User: The target is a PIN domain protein from bacteria, possibly one domain of a longer protein, with this sequence: MIRAVADTHTLIWYLFEDKRLSRRAKQFIDIASEKGDQIGFSAISVIEIVYLIEKAKINPDTLTRLLEATAAEDAALVEIPVTGQIADRMRSAPRESIPDMPDRIVAATALNLHIPVISRDGRIKVSKLETIW
The starting binder is an 87-residue minibinder: DDERRRERRLRKRRIVRNFLRRFLDFAQRNGMSPEDAARFKALSAEALDNPDDVDARDFLQYISDPKLRARFLRRFRRFRRLLREVD

Backbone model:
């Protein structure tokens, strides 16, 4: 069972055990993993990681580490594709509330699965979406 | 029905993988030799093929420090409980 959708920075901070990951977010991911559940992330986050590497904003090994962490069929982290159904669900994450397109896609992914988002960013706020931090 | 069995098997594999990896990471930071760590890691990979058959005694042969052995057994008890809850 996928328990939450991590936004791009949550995913990065988890992979590198970065202290910017909140204690509550880390505990949520660790408990899900311990129980054999999964944490999802959007395919859009993979694209964002590519851009961040190109801008020298994050460790250049980040993409390799993510792909390694998700390679096994039984991996705790699972990539969720951006489907037409998720794009349609973006209408429930309106631009007025979430101006950034990748954030809207993450919100729409979580809304479509009826699960929370793990995110420090206050920009992912819609009335039907729980945020963990 | 076949999809449900597959999902239970995958969930059990995730529980086993998480338990063994987290213990190995802890043990390496707390004095486990590189040789023992390598053997523990190899046994961990084999254990994923049969999650229900994971036996503490098989792993204890690579854990010589009494404090690490005690911690392994405590975590193993919790791990076994989590595996039973999948079924």
Where does it sit on the target, and what holds it there?

Advisor: Each effect discussed here is a computed judgement, drawn from how a structure prediction model rates the modelled interface; the structures are computed too, and nothing is measured. Whether any of these designs really binds is unknown.

In the model, the binder covers a helical stretch of the target around Lys26, Asp30 and Ser33 to Lys35, plus nearby loops with Gly36, Asp37, Gln38, Glu73, Asp74 and Ala75. Most contacts come from the binder's first helix. Its Arg6 forms a salt bridge with target Glu73, Arg13 and Arg17 pair with Asp74, and Arg11 pairs with Asp37. Binder Leu10 lies against Glu73 and Asp74, Ile15 against Lys35 and Gly36, and Arg14 hydrogen-bonds to the backbone of Gly36. From the fourth helix, binder Arg78 pairs with target Glu34.

User: Trial 1 makes three changes to the binder: Asn18Phe in helix 1, and Phe79Tyr and Leu82Asn in helix 4. What happens?

Advisor: Asn18 touches only target Ser33, Leu82 rests on Glu34, and Phe79 has no steady contact. The trio is predicted to strengthen binding, so Phe18, Tyr79 and Asn82 enter the running best. Phe18 now reaches Asp30, Ser33 and Glu34, while Asn82 hydrogen-bonds to the backbone of Glu34. Binder Glu85 also gains a salt bridge with Lys35. The larger, aromatic side chain at 18 probably helps by covering more surface, though the three changes are not separated here.

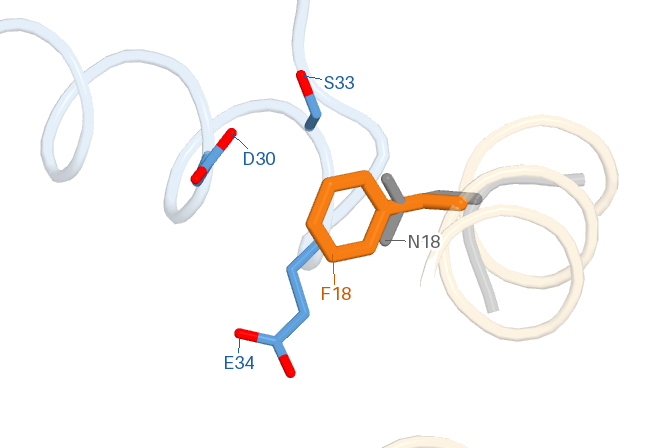
Asn18Phe beside target Asp30, Ser33 and Glu34, with the old side chain in gray, the new one in orange and the target's residues in blue. Dashes in these pictures mark polar contacts in a single prediction; the text counts only contacts that most of the models share.

User: Trial 2 tries Phe18Gln, Asn82Leu and Glu85Asp on that design. How does it compare?

Advisor: These residues supply the Phe18 contacts, the Asn82 hydrogen bond and the Glu85 salt bridge just described. Predicted binding is greatly reduced, and the running best stands. Gln18 still meets target Ser33 and Glu34 but not Asp30, Leu82 lies on Glu34, and Asp85 touches nothing steadily. Asp keeps the negative charge of Glu but is shorter, which may be why the pairing with Lys35 goes. The trial alone cannot say which change costs most.

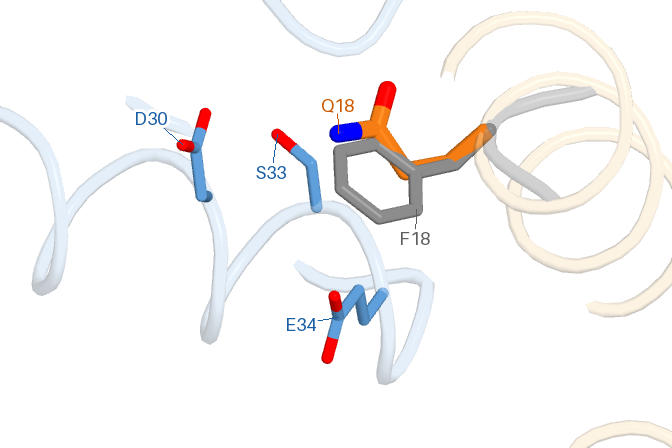
Phe18Gln, with target Asp30, Ser33 and Glu34 drawn.

User: Trial 3 moves to Arg9Tyr in helix 1, Arg39Gly in helix 2 and Ile63Val in a loop. Do these positions matter?

Advisor: Arg9 only grazes target Glu73, and the other two have no steady contact. The set is predicted to be tolerated, with binding about the same, so the running best is kept as it is. None of the new residues makes a steady contact, and the salt bridge from binder Glu85 to Lys35 disappears. That fits positions lying mostly outside the interface, and it suggests that the Glu85 pairing contributes little.

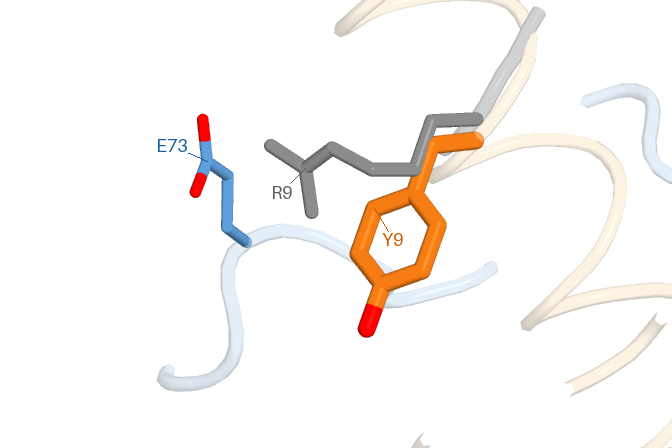
Arg9Tyr near target Glu73.

User: Trial 4 trims side chains: Val16Ala in helix 1, Leu48Val in helix 2 and Asn50Ala in a loop. What follows?

Advisor: Val16 and Asn50 have no steady contact with the target, and Leu48 meets Asp74 only lightly. Even so, the set is predicted to be advantageous, and Ala16, Val48 and Ala50 join the running best. Val48 keeps the same light touch on Asp74, and the other two still contact nothing. The contacts do not explain the gain, and it cannot be assigned to any one change.

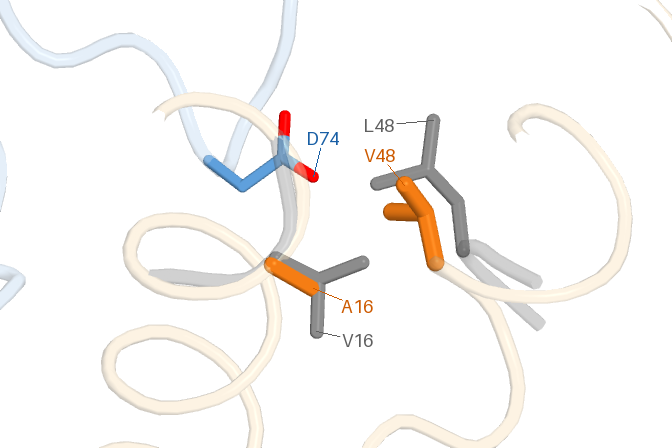
Leu48Val and Val16Ala, with target Asp74 drawn.

User: Trial 5 puts histidine at two interface positions, Phe18His and Asn82His, along with Glu7Ala in helix 1. Does histidine suit them?

Advisor: Phe18 covers target Asp30, Ser33 and Glu34, Asn82 bonds to the backbone of Glu34, and Glu7 is free of the target. The combination is predicted to weaken binding, and the running best is unchanged. His18 loses Asp30, and although His82 rests on Glu34 and Lys35, the contacts from Arg78 and Glu85 thin out. Histidine is aromatic but smaller and more polar than phenylalanine, which may make it a poorer cover at 18.

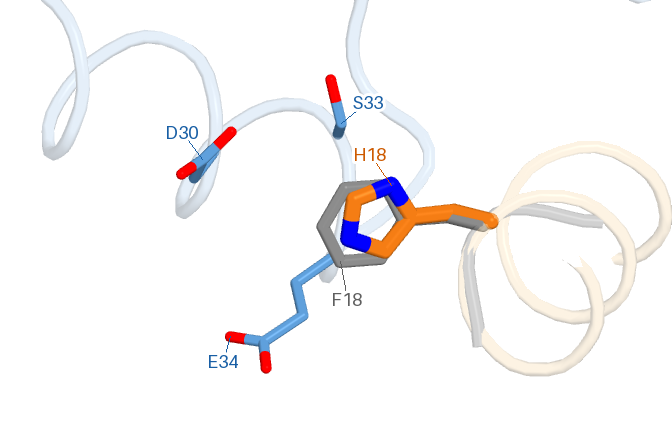
Phe18His beside target Asp30, Ser33 and Glu34.

User: Trial 6 changes three helix 1 residues: Leu10Lys, Arg11Gly and Arg22Tyr. What are they doing beforehand?

Advisor: Leu10 lies on target Glu73 and Asp74. Arg11 pairs with Asp37, bonds to the backbone of Lys35 and covers Gly36, despite having Arg3 close by. Arg22 pairs with Asp30, with Lys26 as a like-charged neighbour. Predicted binding falls sharply, and the running best holds. The model no longer places the binder with confidence, so there are no new contacts to read. Glycine has no side chain to replace any of Arg11's contacts, a likely part of the loss.

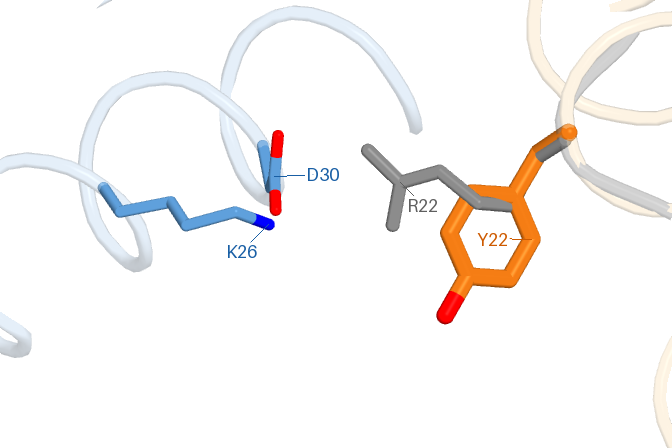
Arg22Tyr, laid onto the earlier design's pose, with target Lys26 and Asp30.

User: Trial 7 stays on helix 1 with Ile15Thr, Arg17Lys and Arg22Glu. How does that fare?

Advisor: Ile15 sits on target Lys35 and Gly36, Arg17 pairs with Asp74, and Arg22 pairs with Asp30. The set is predicted to be severely damaging, so nothing is carried forward. Again the placement is too uncertain for new contacts to be described. Glu22 reverses the charge facing Asp30, so that pairing presumably cannot survive, but the share owed to each change is unknown.

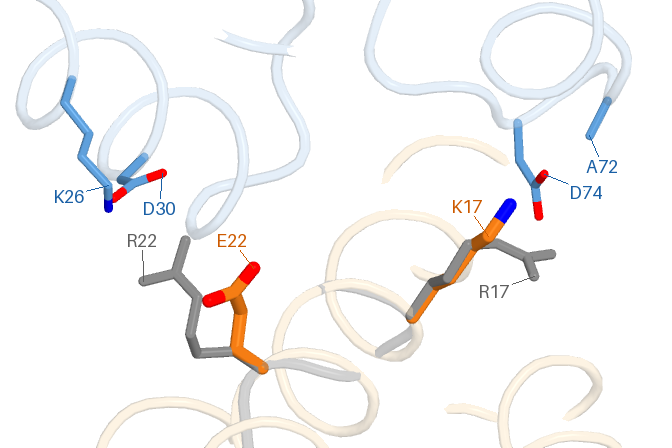
Arg22Glu and Arg17Lys, laid onto the earlier design's pose, with target Lys26, Asp30, Ala72 and Asp74.

User: Trial 8 offers Arg9Gln, Arg13Ile and Ile15Met, all in helix 1. Is that gentler?

Advisor: Arg9 barely meets target Glu73, Arg13 has a salt bridge with Asp74, and Ile15 covers Lys35 and Gly36. The trial is predicted to weaken binding, though less drastically than the previous one, and the running best remains. Met15 keeps both of Ile15's contacts. Ile13 still leans on Asp74, but without a charge it cannot form the salt bridge, which is the clearest loss in the contacts.

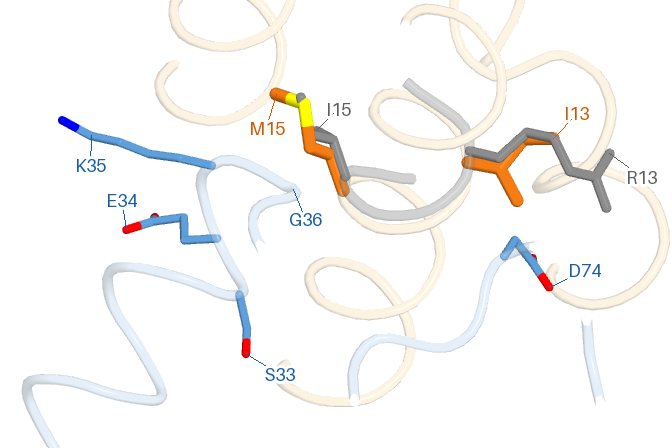
Ile15Met and Arg13Ile, with target Ser33, Glu34, Lys35, Gly36 and Asp74.

User: Trial 9 combines Arg6Lys and Arg11Gly in helix 1 with Asn82Asp in helix 4. And here?

Advisor: Arg6 pairs with target Glu73, Arg11 has its cluster of contacts around Lys35, Gly36 and Asp37, and Asn82 bonds to the backbone of Glu34. Predicted binding is much reduced, leaving the running best in place. No dependable placement emerges, so the new contacts stay unknown. As in trial 6, Gly11 offers no side chain in place of the arginine, though the other changes may share the blame.

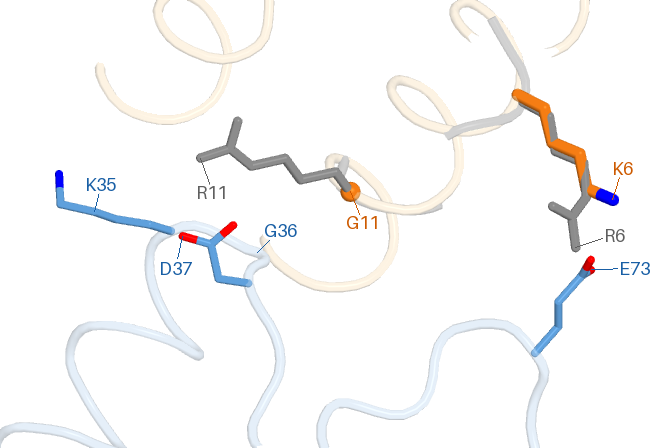
Arg11Gly and Arg6Lys, laid onto the earlier design's pose, with target Lys35, Gly36, Asp37 and Glu73.

User: Trial 10 keeps the character of each residue: Arg17Lys, Phe18Leu and Arg22Lys. Is like-for-like enough?

Advisor: The old residues pair with target Asp74, cover Asp30, Ser33 and Glu34, and pair with Asp30, respectively. Despite the similarity, the set is predicted to be strongly damaging, and the running best stays. Lys17 keeps its salt bridge with Asp74, and Lys22 pairs with Glu34 instead of Asp30. Leu18 loses Asp30, perhaps because it is smaller than phenylalanine, and it lacks the aromatic ring. Keeping the charge is evidently not sufficient in this combination.

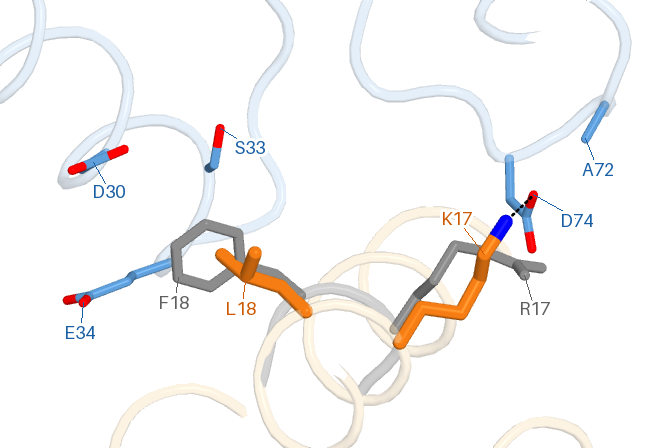
Phe18Leu and Arg17Lys, with target Asp30, Ser33, Glu34, Ala72 and Asp74.

User: Trial 11 alters three helix 1 contact residues: Leu10Val, Ile15Leu and Phe18Gln. What is the prediction?

Advisor: Together the old residues cover target Glu73 and Asp74, Lys35 and Gly36, and Asp30 through Glu34. This triple change is predicted to weaken binding by a wide margin, so the running best is untouched. The model gives no trustworthy placement. Gln18 swaps an aromatic surface for a polar chain, a plausible contributor, but the trial does not isolate it.

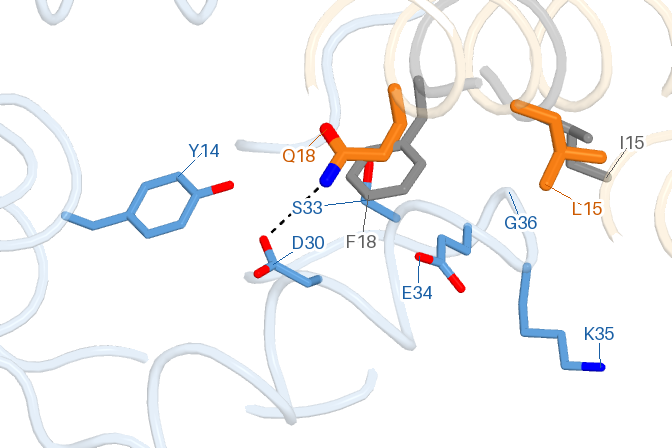
Phe18Gln and Ile15Leu, with target Tyr14, Asp30, Ser33, Glu34, Lys35 and Gly36.

User: Trial 12 pairs Phe18Gln with Arg6Leu and Arg29Lys, again in helix 1. What does Arg29 do?

Advisor: In the running best, Arg29 forms a salt bridge with target Glu17. Arg6 pairs with Glu73, and Phe18 covers Asp30, Ser33 and Glu34. Predicted binding is far poorer, and the running best continues. With the pose unresolved, new contacts cannot be given. Leu6 has no charge to pair with Glu73, which probably hurts, alongside whatever the other two changes do.

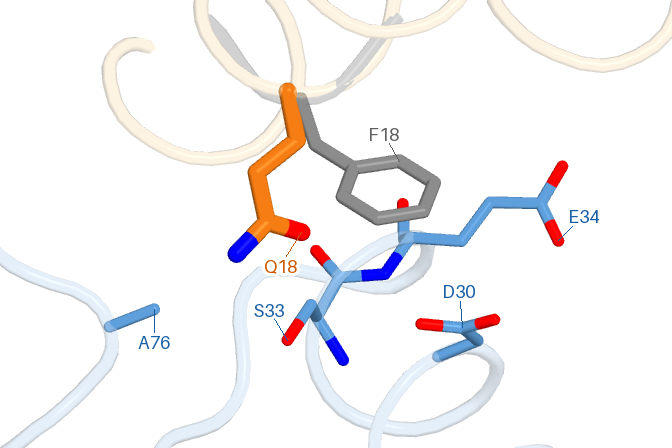
Phe18Gln, laid onto the earlier design's pose, with target Asp30, Ser33, Glu34 and Ala76.

User: Trial 13 has Ile15Leu and Phe18Lys in helix 1 and Arg78Gln in helix 4. Does a positive charge work at 18?

Advisor: Ile15 covers target Lys35 and Gly36, Phe18 covers Asp30, Ser33 and Glu34, and Arg78 pairs with Glu34. The combination is predicted to be heavily damaging, and the running best does not change. The binder's position is too unsure to show what Lys18 reaches. Gln78 is uncharged, so it cannot keep the salt bridge with Glu34, one likely cost among several.

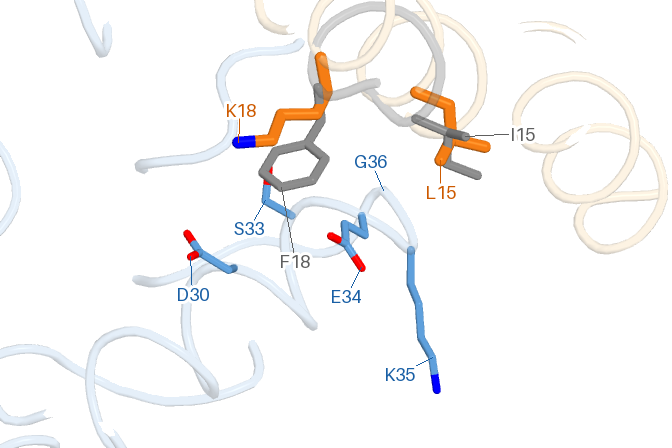
Ile15Leu and Phe18Lys, with target Asp30, Ser33, Glu34, Lys35 and Gly36.

User: Trial 14 brings Arg13Lys, Ile15Arg and Arg78Lys. Can lysine stand in for arginine here?

Advisor: Arg13 pairs with target Asp74 and Arg78 with Glu34, while Ile15 covers Lys35 and Gly36. Predicted binding drops steeply, and the running best persists. Lys13 still lies on Asp74 but without a salt bridge, and Lys78 has no steady contact. Arg15 bonds to the backbone of Lys35 and leans on that residue, but gives up Gly36. The two missing salt bridges probably matter, even though lysine carries the same charge.

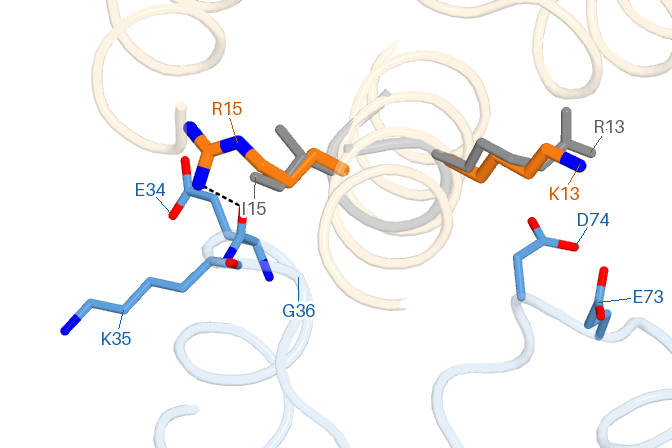
Ile15Arg and Arg13Lys, with target Glu34, Lys35, Gly36, Glu73 and Asp74.

User: Trial 15 restores leucine with Asn82Leu, and adds Asp2Ala in helix 1 and Ile63Val in the loop. Is Asn82 needed?

Advisor: Asn82 bonds to the backbone of target Glu34; Asp2 and Ile63 touch nothing steadily. Predicted binding is essentially unchanged, so the running best is retained. Leu82 rests on Glu34 instead, and the Glu85 salt bridge with Lys35 is lost. Leucine's nonpolar contact seems to serve about as well as asparagine's hydrogen bond. This suggests that Asn82 is not the main source of the gain in trial 1, and that Leu82 is not the main fault in trial 2.

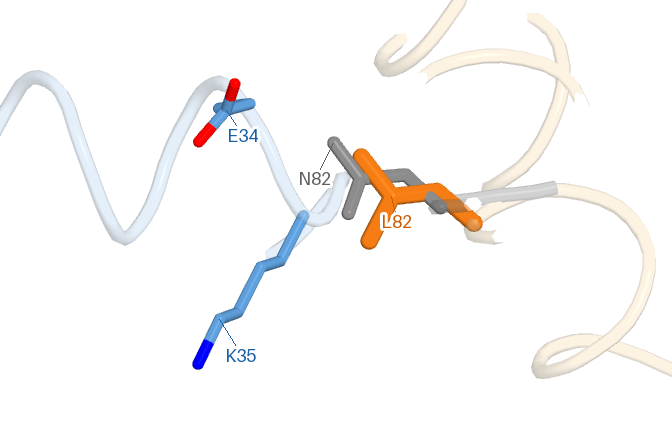
Asn82Leu, with target Glu34 and Lys35.

User: Trial 16 places tyrosine twice in helix 1, Ile15Tyr and Arg22Tyr, with Glu85Asp in helix 4. What then?

Advisor: Ile15 covers target Lys35 and Gly36, Arg22 pairs with Asp30, and Glu85 pairs with Lys35. The set is predicted to be very damaging, and the running best survives. No reliable pose is available for reading contacts. Tyr22 lacks the positive charge that pairs with Asp30, a probable factor, while the bulkier Tyr15 may add to the problem.

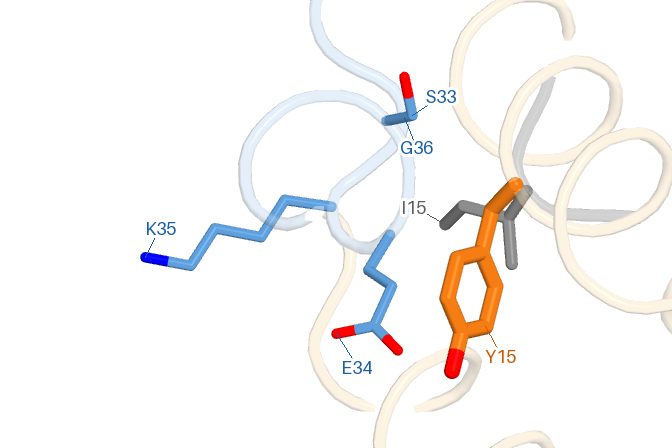
Ile15Tyr, with target Ser33, Glu34, Lys35 and Gly36.

User: Trial 17 tests Phe18Tyr and Arg22Ser in helix 1, plus Asp58Ala in helix 3. Tyrosine is close to phenylalanine; does it substitute?

Advisor: Phe18 covers target Asp30, Ser33 and Glu34, Arg22 pairs with Asp30, and Asp58 is clear of the target. Predicted binding is sharply reduced, and the running best is kept. The modelled binder takes up a different pose, in which Tyr18 lies against Glu68 and Ala69 and Ser22 has no steady contact. Uncharged Ser22 cannot pair with Asp30, which may help loosen the original arrangement, but Tyr18 is not tested alone.

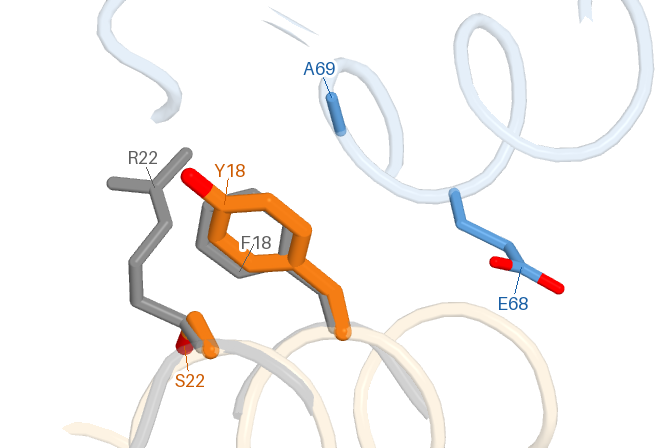
Phe18Tyr and Arg22Ser, with the old binder laid onto the new pose and target Glu68 and Ala69 drawn.

User: Trial 18 introduces Arg6Asn, Arg14Trp and Ile15Trp in helix 1. Does more aromatic bulk help?

Advisor: Arg6 pairs with target Glu73, Arg14 bonds to the backbone of Gly36 and also covers Gln38 and Asp74, and Ile15 covers Lys35 and Gly36. The trio is predicted to be profoundly damaging, with no convincing placement of the binder. Asn6 loses the charge facing Glu73, and tryptophan is much larger than isoleucine, so both lost pairing and crowding are plausible causes.

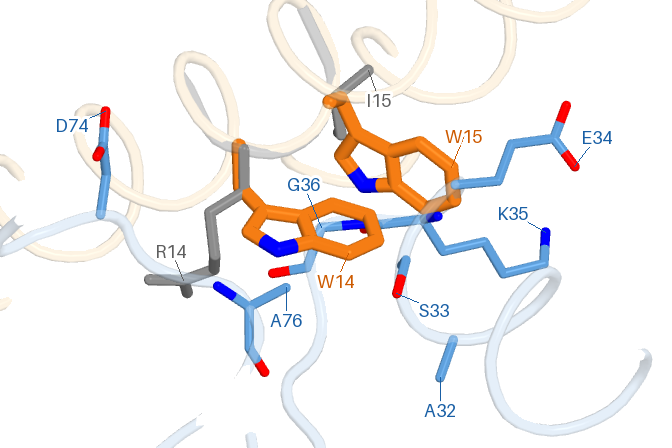
Arg14Trp and Ile15Trp, laid onto the earlier design's pose, with target Ala32, Ser33, Glu34, Lys35, Gly36, Asp74 and Ala76.

User: Which design is the overall best, then?

Advisor: It is the design from trial 4, the start plus Val16Ala, Asn18Phe, Leu48Val, Asn50Ala, Phe79Tyr and Leu82Asn, predicted to bind better than the start: DDERRRERRLRKRRIARFFLRRFLDFAQRNGMSPEDAARFKALSAEAVDAPDDVDARDFLQYISDPKLRARFLRRFRRYRRNLREVD

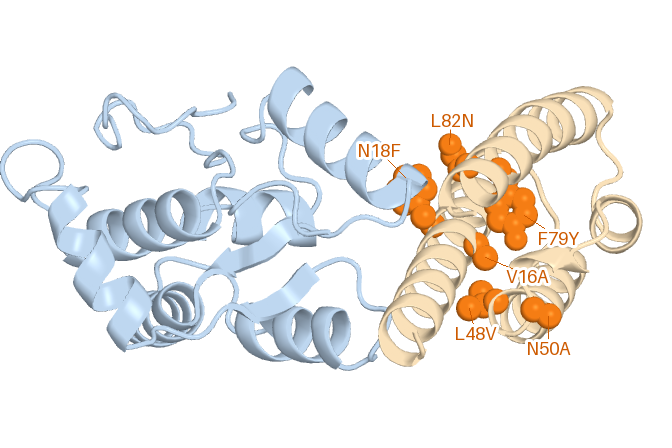
The whole final complex, with the target in pale blue, the binder in pale orange, and the side chains that differ from the start as orange spheres.

User: What does this target want from a binder?

Advisor: The predictions favor a first helix that sets positive charge against the target's acidic residues. Arginine is the side chain to keep at 6, 11, 13, 17, 22 and 29, facing Glu73, Asp37, Asp74, Asp74, Asp30 and Glu17, and at 78 in helix 4, facing Glu34. Every trial that replaces one of these is predicted to be worse, including those using lysine, though always alongside other changes. Arg14, with its hold on Gly36, also looks worth keeping.

Between the charges, the predictions favor nonpolar side chains of the right size: Leu10, Ile15 and, above all, Phe18. Gln, His, Leu, Lys and Tyr at 18 all appear in weaker designs. Trial 2 points most directly at Phe18, since Leu82 is tolerated elsewhere and so is losing the Glu85 salt bridge. At 15, methionine keeps the contacts, but no replacement appears in a design that matches the running best.

Position 82 is more forgiving, accepting asparagine or leucine, while histidine and aspartate appear only in weaker combinations. Positions 2, 39 and 63 tolerate the changes tried. The smaller residues at 16, 48 and 50 are favored as a set, for reasons the contacts do not reveal. What to avoid, on these predictions, is removing or reversing the arginine charges, putting glycine at 11, or placing polar residues at 18 or very bulky ones at 15.